Q: The target is a DUF2007 domain-containing protein from Alphaproteobacteria.

Target sequence: MIAIIKTNNPVTMSFARSVLQDSDIGFFMADVNASILEGSVGAILIRLMIIDEDEADARKALIAAGLEKELEPPSK

Starting antibody Fv, with heavy (HC) and light (LC) chains each numbered sequentially: VH: EVQLQQSGAELVKPGASVKLSCTSSGFTISDYYIQWVKQRPEEGLEWIGRINSKTGTTKYDPKFQGKATITVDTSSNTAYLQLNSLTSEDTALYYCTRSELGEAGKFDYWGQGTLVTVSA VL: DIQMTQSPASLSASVGETVTITCRASGNIYGLLSWFQQKQGKSPQLLVYSASNLFDGVPSRFSGSGSGTQYSLKINSLQPEDFGTYYCQHPPFYRATFGGGTKLEIK

The predicted pose of the binder on its target:
């Protein structure tokens, strides 16, 4: 599994999830940090997780939707 | 109120086929996967497969390829599980459950289960 | 393929006790793990999803935790209605895997 997007922007996250749903790509959201209560300023980065095999298809769909700048670096 | 209502118990002979139904109410089925789960008393829960109710595409556990066929009729909000070439190993309780399209891990509402008994 | 090993297989406890059930994955599952309760003669019910998120209507005495390969369900102050069988699950991207279950019985 890999993180395709890490963001604290709920609009970006909602849009990215919608793009993956439309492409029938499975995902889940994972917390990067378990605690936000320790005074971290905008520090909650939610990870949009996918399987490794879907990375190429997910990148293609997210780029086509205009989310290229939000993508994490390619694995490998 | 979200409900998944399953068809009644089945008593069938080896070699036959059976088709189980799972009818949804209180939600739009095409926004969801419908998942099927098998439970034998001594083996716990086994995932059979799921259908994307929007597109009709399916995925199966390899153990159930050729054994199980999942379909959906969105006009009746009903998903189906067909089991072929029944043997005594197919005697089990079969559940349907739902999850949101794309999102993993949230099997939030379950049907009551359908008992299939394969009697030699 | 990810294999889920759940322990203990059975557990006896009294009302008011605190118990912990564990689930170990054969590889990192990144918190993609759910917990279910199944009472005798009933369908499974979702308790926790994404390792630590409590499902709506589930009492706060239930909590999930863990990361990587090791996850736990904790039940504080057991109530009579908490006895039953508990399952962990790594849900399907291609293949869902359930743990073997933990039967929680009255001591």
């Amino acid at each position: 599994m890999i993180a395709i997007i890490k963001t604290n922007n709920p609009v970006t996250m909602s849009f990215a999830r919608s793009v993956l749903q439309d492409s029938d790509i499975g995902f889940f959201m994972a917390d990067v940090n378990a605690s936000i209560l320790e005074g971290s300023v905008g520090a909650i980065l939610i990870r949009l997780m996918i399987i490794d095999e879907d990375e190429a298809d997910a990148r293609k769909a997210l780029i086509a939707a205009g989310l290229e700048k939000e993508l994490e670096p390619p694995s490998k | 109120e979200v409900q998944l209502q399953q068809s009644g118990a089945e008593l069938v002979k080896p070699g036959a086929s059976v088709k189980l139904s799972c009818t949804s109410s209180g939600f739009t089925i095409s926004d969801y996967y419908i998942q099927w789960v098998k439970q034998r008393p001594e083996e716990g829960l086994e995932w059979i497969g799921r259908i994307n109710s929007k597109t009709g595409t399916t995925k199966y556990d390899p153990k159930f390829q050729g054994k199980a066929t999942i379909t959906v009729d969105t006009s009746s909000n009903t998903a189906y599980l067909q089991l072929n070439s029944l043997t005594s190993e197919d005697t089990a309780l079969y559940y349907c459950t739902r999850s949101e399209l794309g999102e993993a891990g949230k099997f939030d509402y379950w049907g009551q289960g359908t008992l299939v008994t394969v009697s030699a | 393929d990810i294999q889920m090993t759940q322990s203990p297989a059975s557990l006896s406890a009294s009302v008011g006790e605190t118990v912990t059930i564990t689930c170990r994955a054969s590889g990192n599952i990144y918190g993609l793990l759910s917990w279910f309760q199944q009472k005798q003669g009933k369908s499974p019910q979702l308790l926790v999803y994404s390792a630590s998120n409590l499902f709506d209507g589930v009492p706060s005495r239930f909590s999930g935790s863990g990361s990587g390969t090791q996850y736990s369900l904790k039940i504080n102050s057991l109530q009579p209605e908490d006895f039953g069988t508990y399952y962990c699950q790594h849900p399907p991207f291609y293949r869902a895997t359930f743990g073997g279950g933990t039967k929680l019985e009255i001591k």

A: All structures and binding effects here are computed; none has been measured.

Q: The first mutant combines LC F93N and Y94N in CDR-L3. What changes?

A: LC F93 lies against target M1, G26, F27, F28 and I51, and LC Y94 against I51. Predicted binding is improved, and this becomes the working design. LC N93 touches only target G26, while LC N94 keeps I51 and hydrogen-bonds to target D54. That polar contact may help offset the lost packing, though the substitutions' effects cannot be separated here.

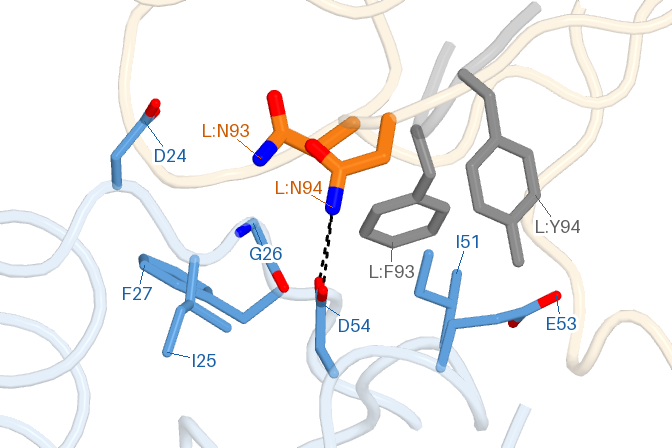
LC F93N and Y94N near target G26, I51 and D54, with old side chains gray, new ones orange and target residues blue. Here and below, any dashes link polar atoms that lie close in one sampled model; only those that persist from model to model count as bonds in the text.

Q: What about HC T57D in CDR-H2?

A: The threonine only grazes target D24. The substitution is predicted to be helpful and is kept. HC D57 makes no lasting target contact, but target D24 trades its bonds with HC Y33, R50 and N52 for a salt bridge with HC K54. The benefit seems indirect, perhaps because the new charge shifts D24 toward the lysine.

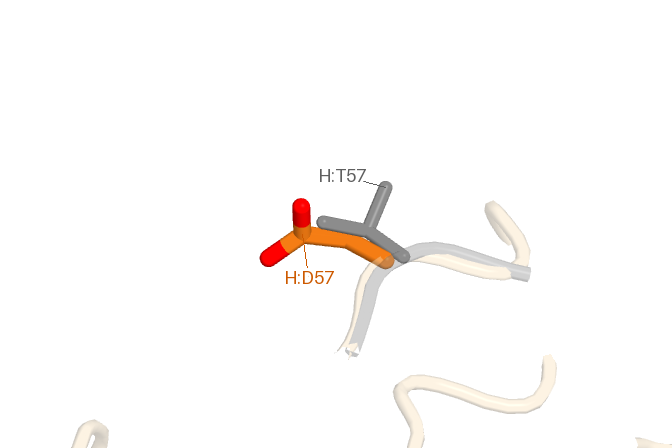
HC T57D, with the old binder laid onto the new pose.

Q: And HC A104F with LC N93V?

A: HC A104, in CDR-H3, makes a backbone hydrogen bond with target F27, and LC N93 touches target G26. The modelled interaction gets weaker, so neither is kept. HC F104 retains the bond and packs against target M1, G26, F27, F28 and I51, while LC V93 meets I51. The added contacts do not explain the loss.

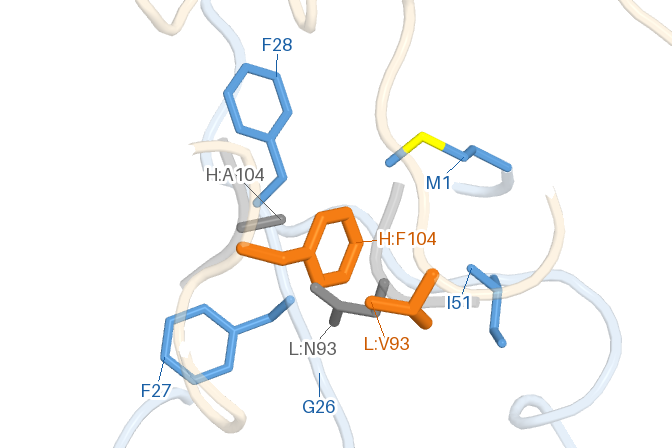
HC A104F and LC N93V near target M1, G26, F27, F28 and I51.

Q: How does HC G102L fare with LC Y30M?

A: HC G102 also pairs its backbone with target F27, while LC Y30 in CDR-L1 rests on target M1, R47 and M49. Together they are predicted to be very harmful. No reliable binding arrangement emerges. Leucine might disturb a backbone shape that glycine allows, or the missing ring might matter.

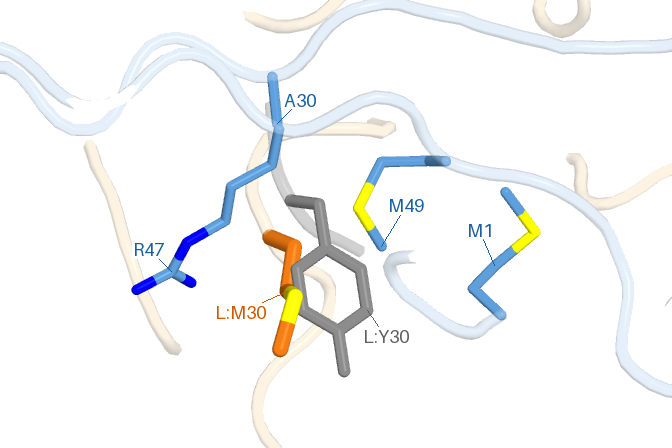
LC Y30M near target M1, R47 and M49.

Q: What does LC Y30H do alone?

A: It replaces the same tyrosine on target M1, R47 and M49, and predicted binding is reduced. The histidine hydrogen-bonds to R47 and keeps M49 but loses M1. A smaller, more polar ring probably covers the methionines less well.

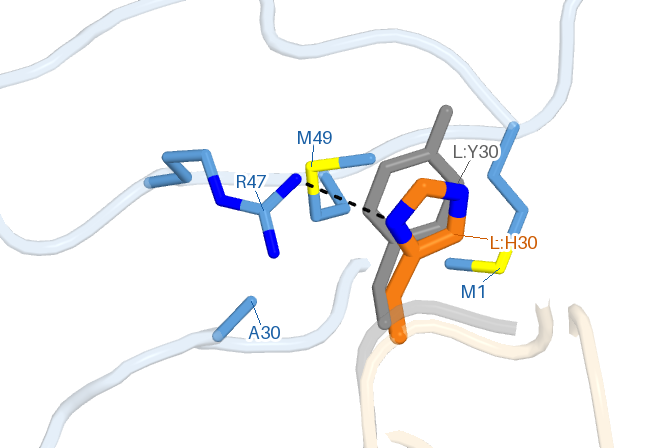
LC Y30H beside target M1, R47 and M49.

Q: What about LC S52G with P92L?

A: LC S52 in CDR-L2 brushes target N33, and LC P92 in CDR-L3 sits at the edge of target M1 and I51. This mutant is predicted to be strongly deleterious. Its placement on the target is too uncertain to read contacts from. Losing proline and gaining glycine could each loosen a loop.

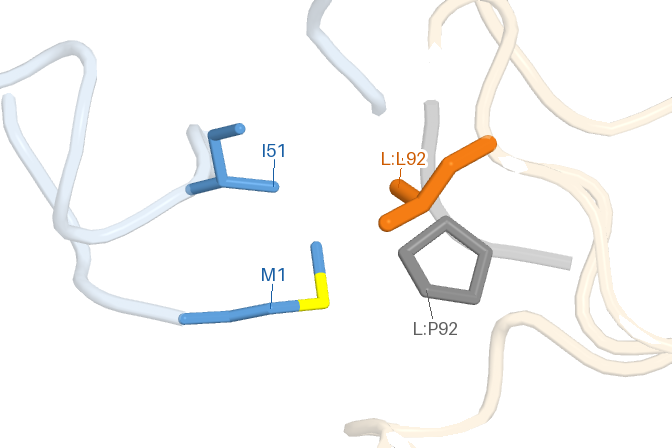
LC P92L near target M1 and I51.

Q: And LC S50N with S52D?

A: LC S50 rests against target F28, and LC S52 lightly touches target N33. The modelled interaction gets weaker. LC N50 still meets F28, but LC D52 has no stable partner. Target D24 also loses its salt bridge with HC K54 and lies near the like-charged HC D57, which may contribute.

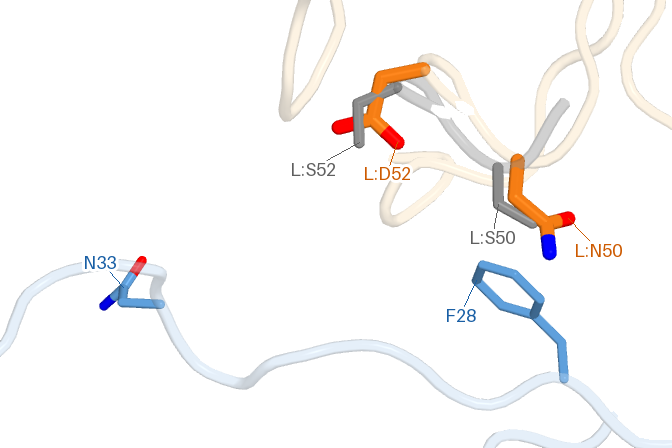
LC S50N and S52D near target F28 and N33.

Q: What happens with HC A104M?

A: The alanine contributes its backbone bond with target F27. Methionine is predicted to be beneficial and joins the working design. It keeps that bond and packs against target M1, G26, F27 and F28, much of the patch LC F93 once covered. HC K59 also gains a salt bridge with target E53, while LC N93 leaves target G26. A flexible hydrophobic chain may fit here more easily than phenylalanine, although that mutant also carried LC N93V.

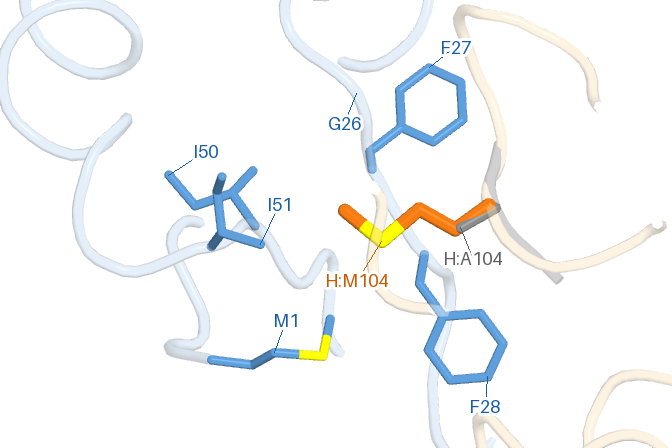
HC A104M near target M1, G26, F27 and F28.

Q: How about LC L32Y?

A: This CDR-L1 leucine sits against target M1 and F28. Predicted binding is sharply reduced. Tyrosine touches the same residues, but the salt bridges from HC K54 to target D24 and HC K59 to target E53 disappear. The larger ring may push the antibody out of position.

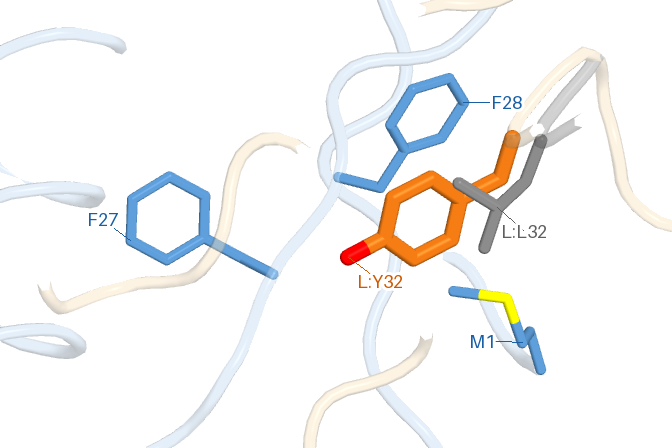
LC L32Y beside target M1, F27 and F28.

Q: And LC P92Y?

A: The proline makes only glancing contact with target M1 and I51. Replacing it is predicted to be very harmful. Tyrosine packs against I51, but both lysine salt bridges are again lost. Proline probably matters for shaping CDR-L3 more than for its own contacts.

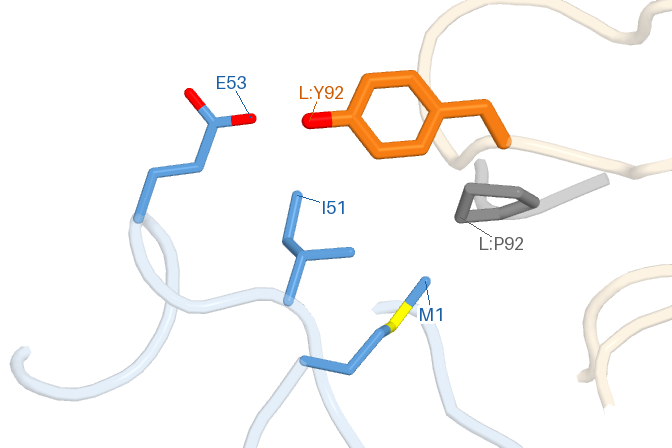
LC P92Y near target M1, I51 and E53.

Q: LC N94Y restores the starting residue. What follows?

A: In the working design, LC N94 touches target I51 and now hydrogen-bonds to target E53. The modelled interaction gets much weaker. Tyrosine keeps I51 but loses the hydrogen bond, and HC K59 loses its bridge to E53. A small amide appears to suit this acidic neighbourhood better than a ring.

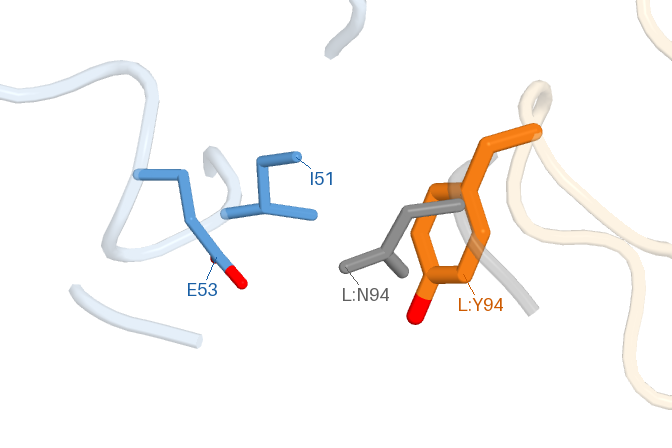
LC N94Y beside target I51 and E53.

Q: What about HC K54S with LC N94F?

A: HC K54 packs against target D24 and forms a salt bridge with it; LC N94 contacts target I51 and E53. The pair is predicted to be highly deleterious. Serine makes no lasting contact, phenylalanine keeps only I51, and the bridge from HC K59 to E53 goes. Both acidic sites lose partners, so either substitution could be responsible.

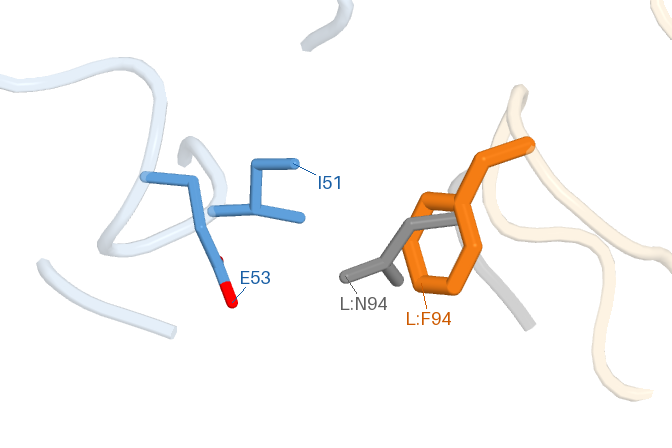
LC N94F near target I51 and E53.

Q: How does LC Y30L compare with the working design?

A: The tyrosine spans target M1, R47 and M49, and with leucine predicted binding is greatly reduced. Leucine touches target F28 and M49 but misses M1 and R47, and LC S50 loses F28. Hydrophobicity alone seems insufficient without the ring's reach and flat face.

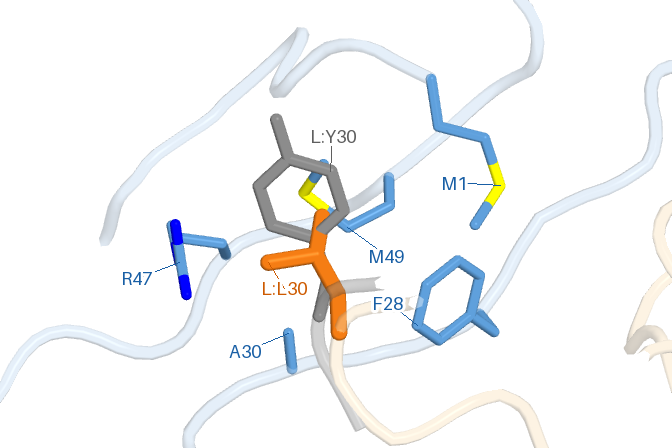
LC Y30L near target M1, F28, R47 and M49.

Q: And LC Y30F?

A: This removes the hydroxyl from the ring lying on target M1, R47 and M49. Predicted binding is essentially unchanged, and the working design keeps tyrosine. Phenylalanine preserves those contacts, suggesting that the six-membered ring does the work.

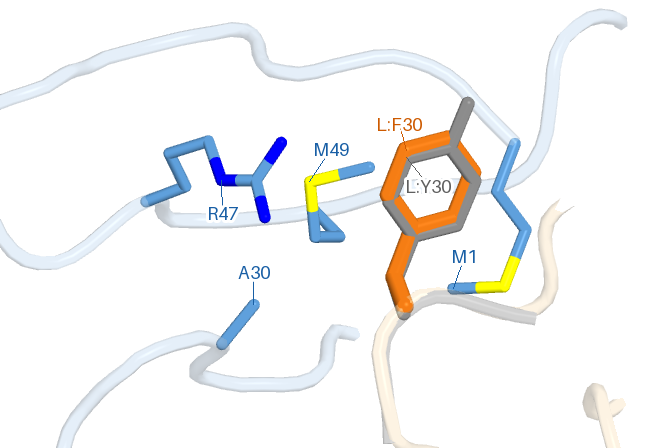
LC Y30F beside target M1, R47 and M49.

Q: What do LC S50M and N94F do together?

A: LC S50 meets target F28, while LC N94 touches target I51 and bonds to target E53. The modelled interaction becomes far weaker. Methionine still meets F28 and phenylalanine I51, but E53 loses both LC N94 and HC K59 as partners. This resembles LC N94Y, so the methionine's own effect is unclear.

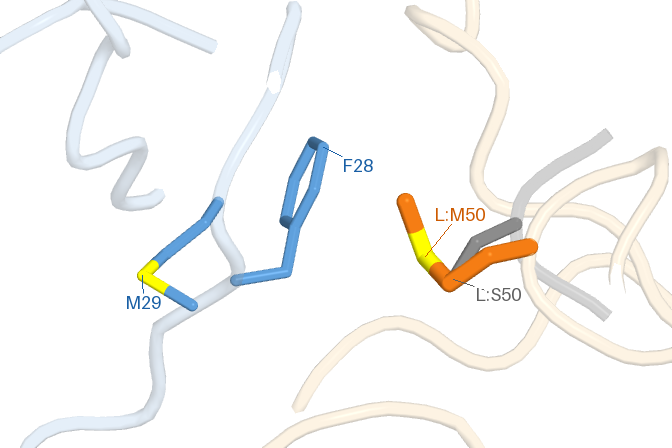
LC S50M near target F28 and M29.

Q: What about LC L32F with P92D?

A: The leucine packs against target M1 and F28, and the proline skims target M1 and I51. The combination is predicted to be severely harmful. No dependable complex emerges. Crowding at LC 32 and a reshaped CDR-L3 are both plausible, given the tyrosine mutants at these positions.

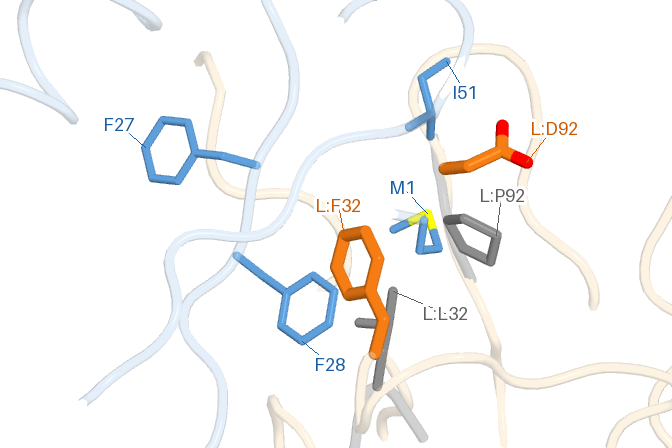
LC L32F and P92D near target M1, F28 and I51.

Q: And LC G31I with S52E?

A: LC G31 just reaches target F28, and LC S52 now hydrogen-bonds to target N33. Predicted binding is markedly reduced. Isoleucine meets target A30, while glutamate finds no steady partner. HC M104 loses target M1 and LC S50 loses F28. Added bulk or the lost hydrogen bond could be the cause.

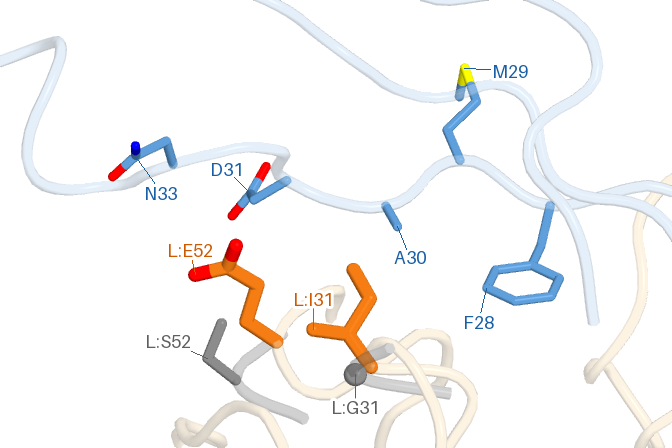
LC G31I and S52E near target F28, A30 and N33.

Q: Which design comes out best overall?

A: The one carrying HC T57D and A104M with LC F93N and Y94N. Its modelled interface is confident, and its predicted binding is greatly improved over the start.

Final sequence: VH: EVQLQQSGAELVKPGASVKLSCTSSGFTISDYYIQWVKQRPEEGLEWIGRINSKTGDTKYDPKFQGKATITVDTSSNTAYLQLNSLTSEDTALYYCTRSELGEMGKFDYWGQGTLVTVSA VL: DIQMTQSPASLSASVGETVTITCRASGNIYGLLSWFQQKQGKSPQLLVYSASNLFDGVPSRFSGSGSGTQYSLKINSLQPEDFGTYYCQHPPNNRATFGGGTKLEIK

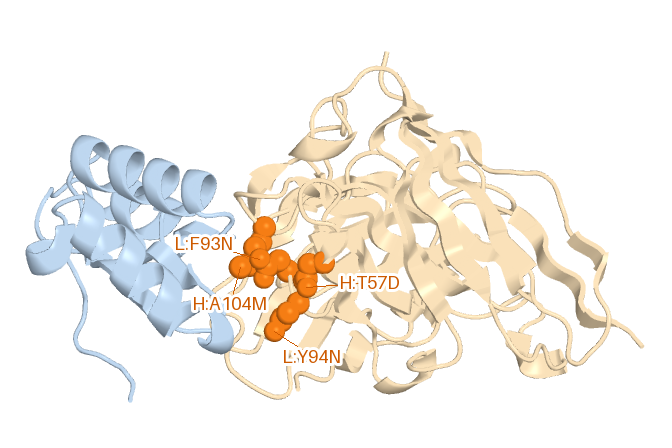
The final complex, with the target pale blue, the binder pale orange and side chains that differ from the start as orange spheres.

Q: What does this target want from a binder?

A: The predictions favor fitted hydrophobic packing around target M1, F27, F28 and M49: methionine at HC 104, leucine at LC 32, and tyrosine or phenylalanine at LC 30. HC G102 and M104 pair their backbones with target F27.

Around that patch, they favor polar partners. HC K54 and K59 form salt bridges with target D24 and E53, and HC E103 with target R17, though HC K59 and E103 are never varied. LC N94 offers an amide to target E53, and aspartate at HC 57 appears to help indirectly.

They disfavor aromatic residues at LC 32 and 94, leucine or histidine at LC 30, and replacing LC P92. Keeping the small residues at HC 102 and LC 31, 50 and 52 also looks safer, although those change only in pairs. Throughout, a bulkier side chain is a poor trade when the surrounding polar contacts are lost.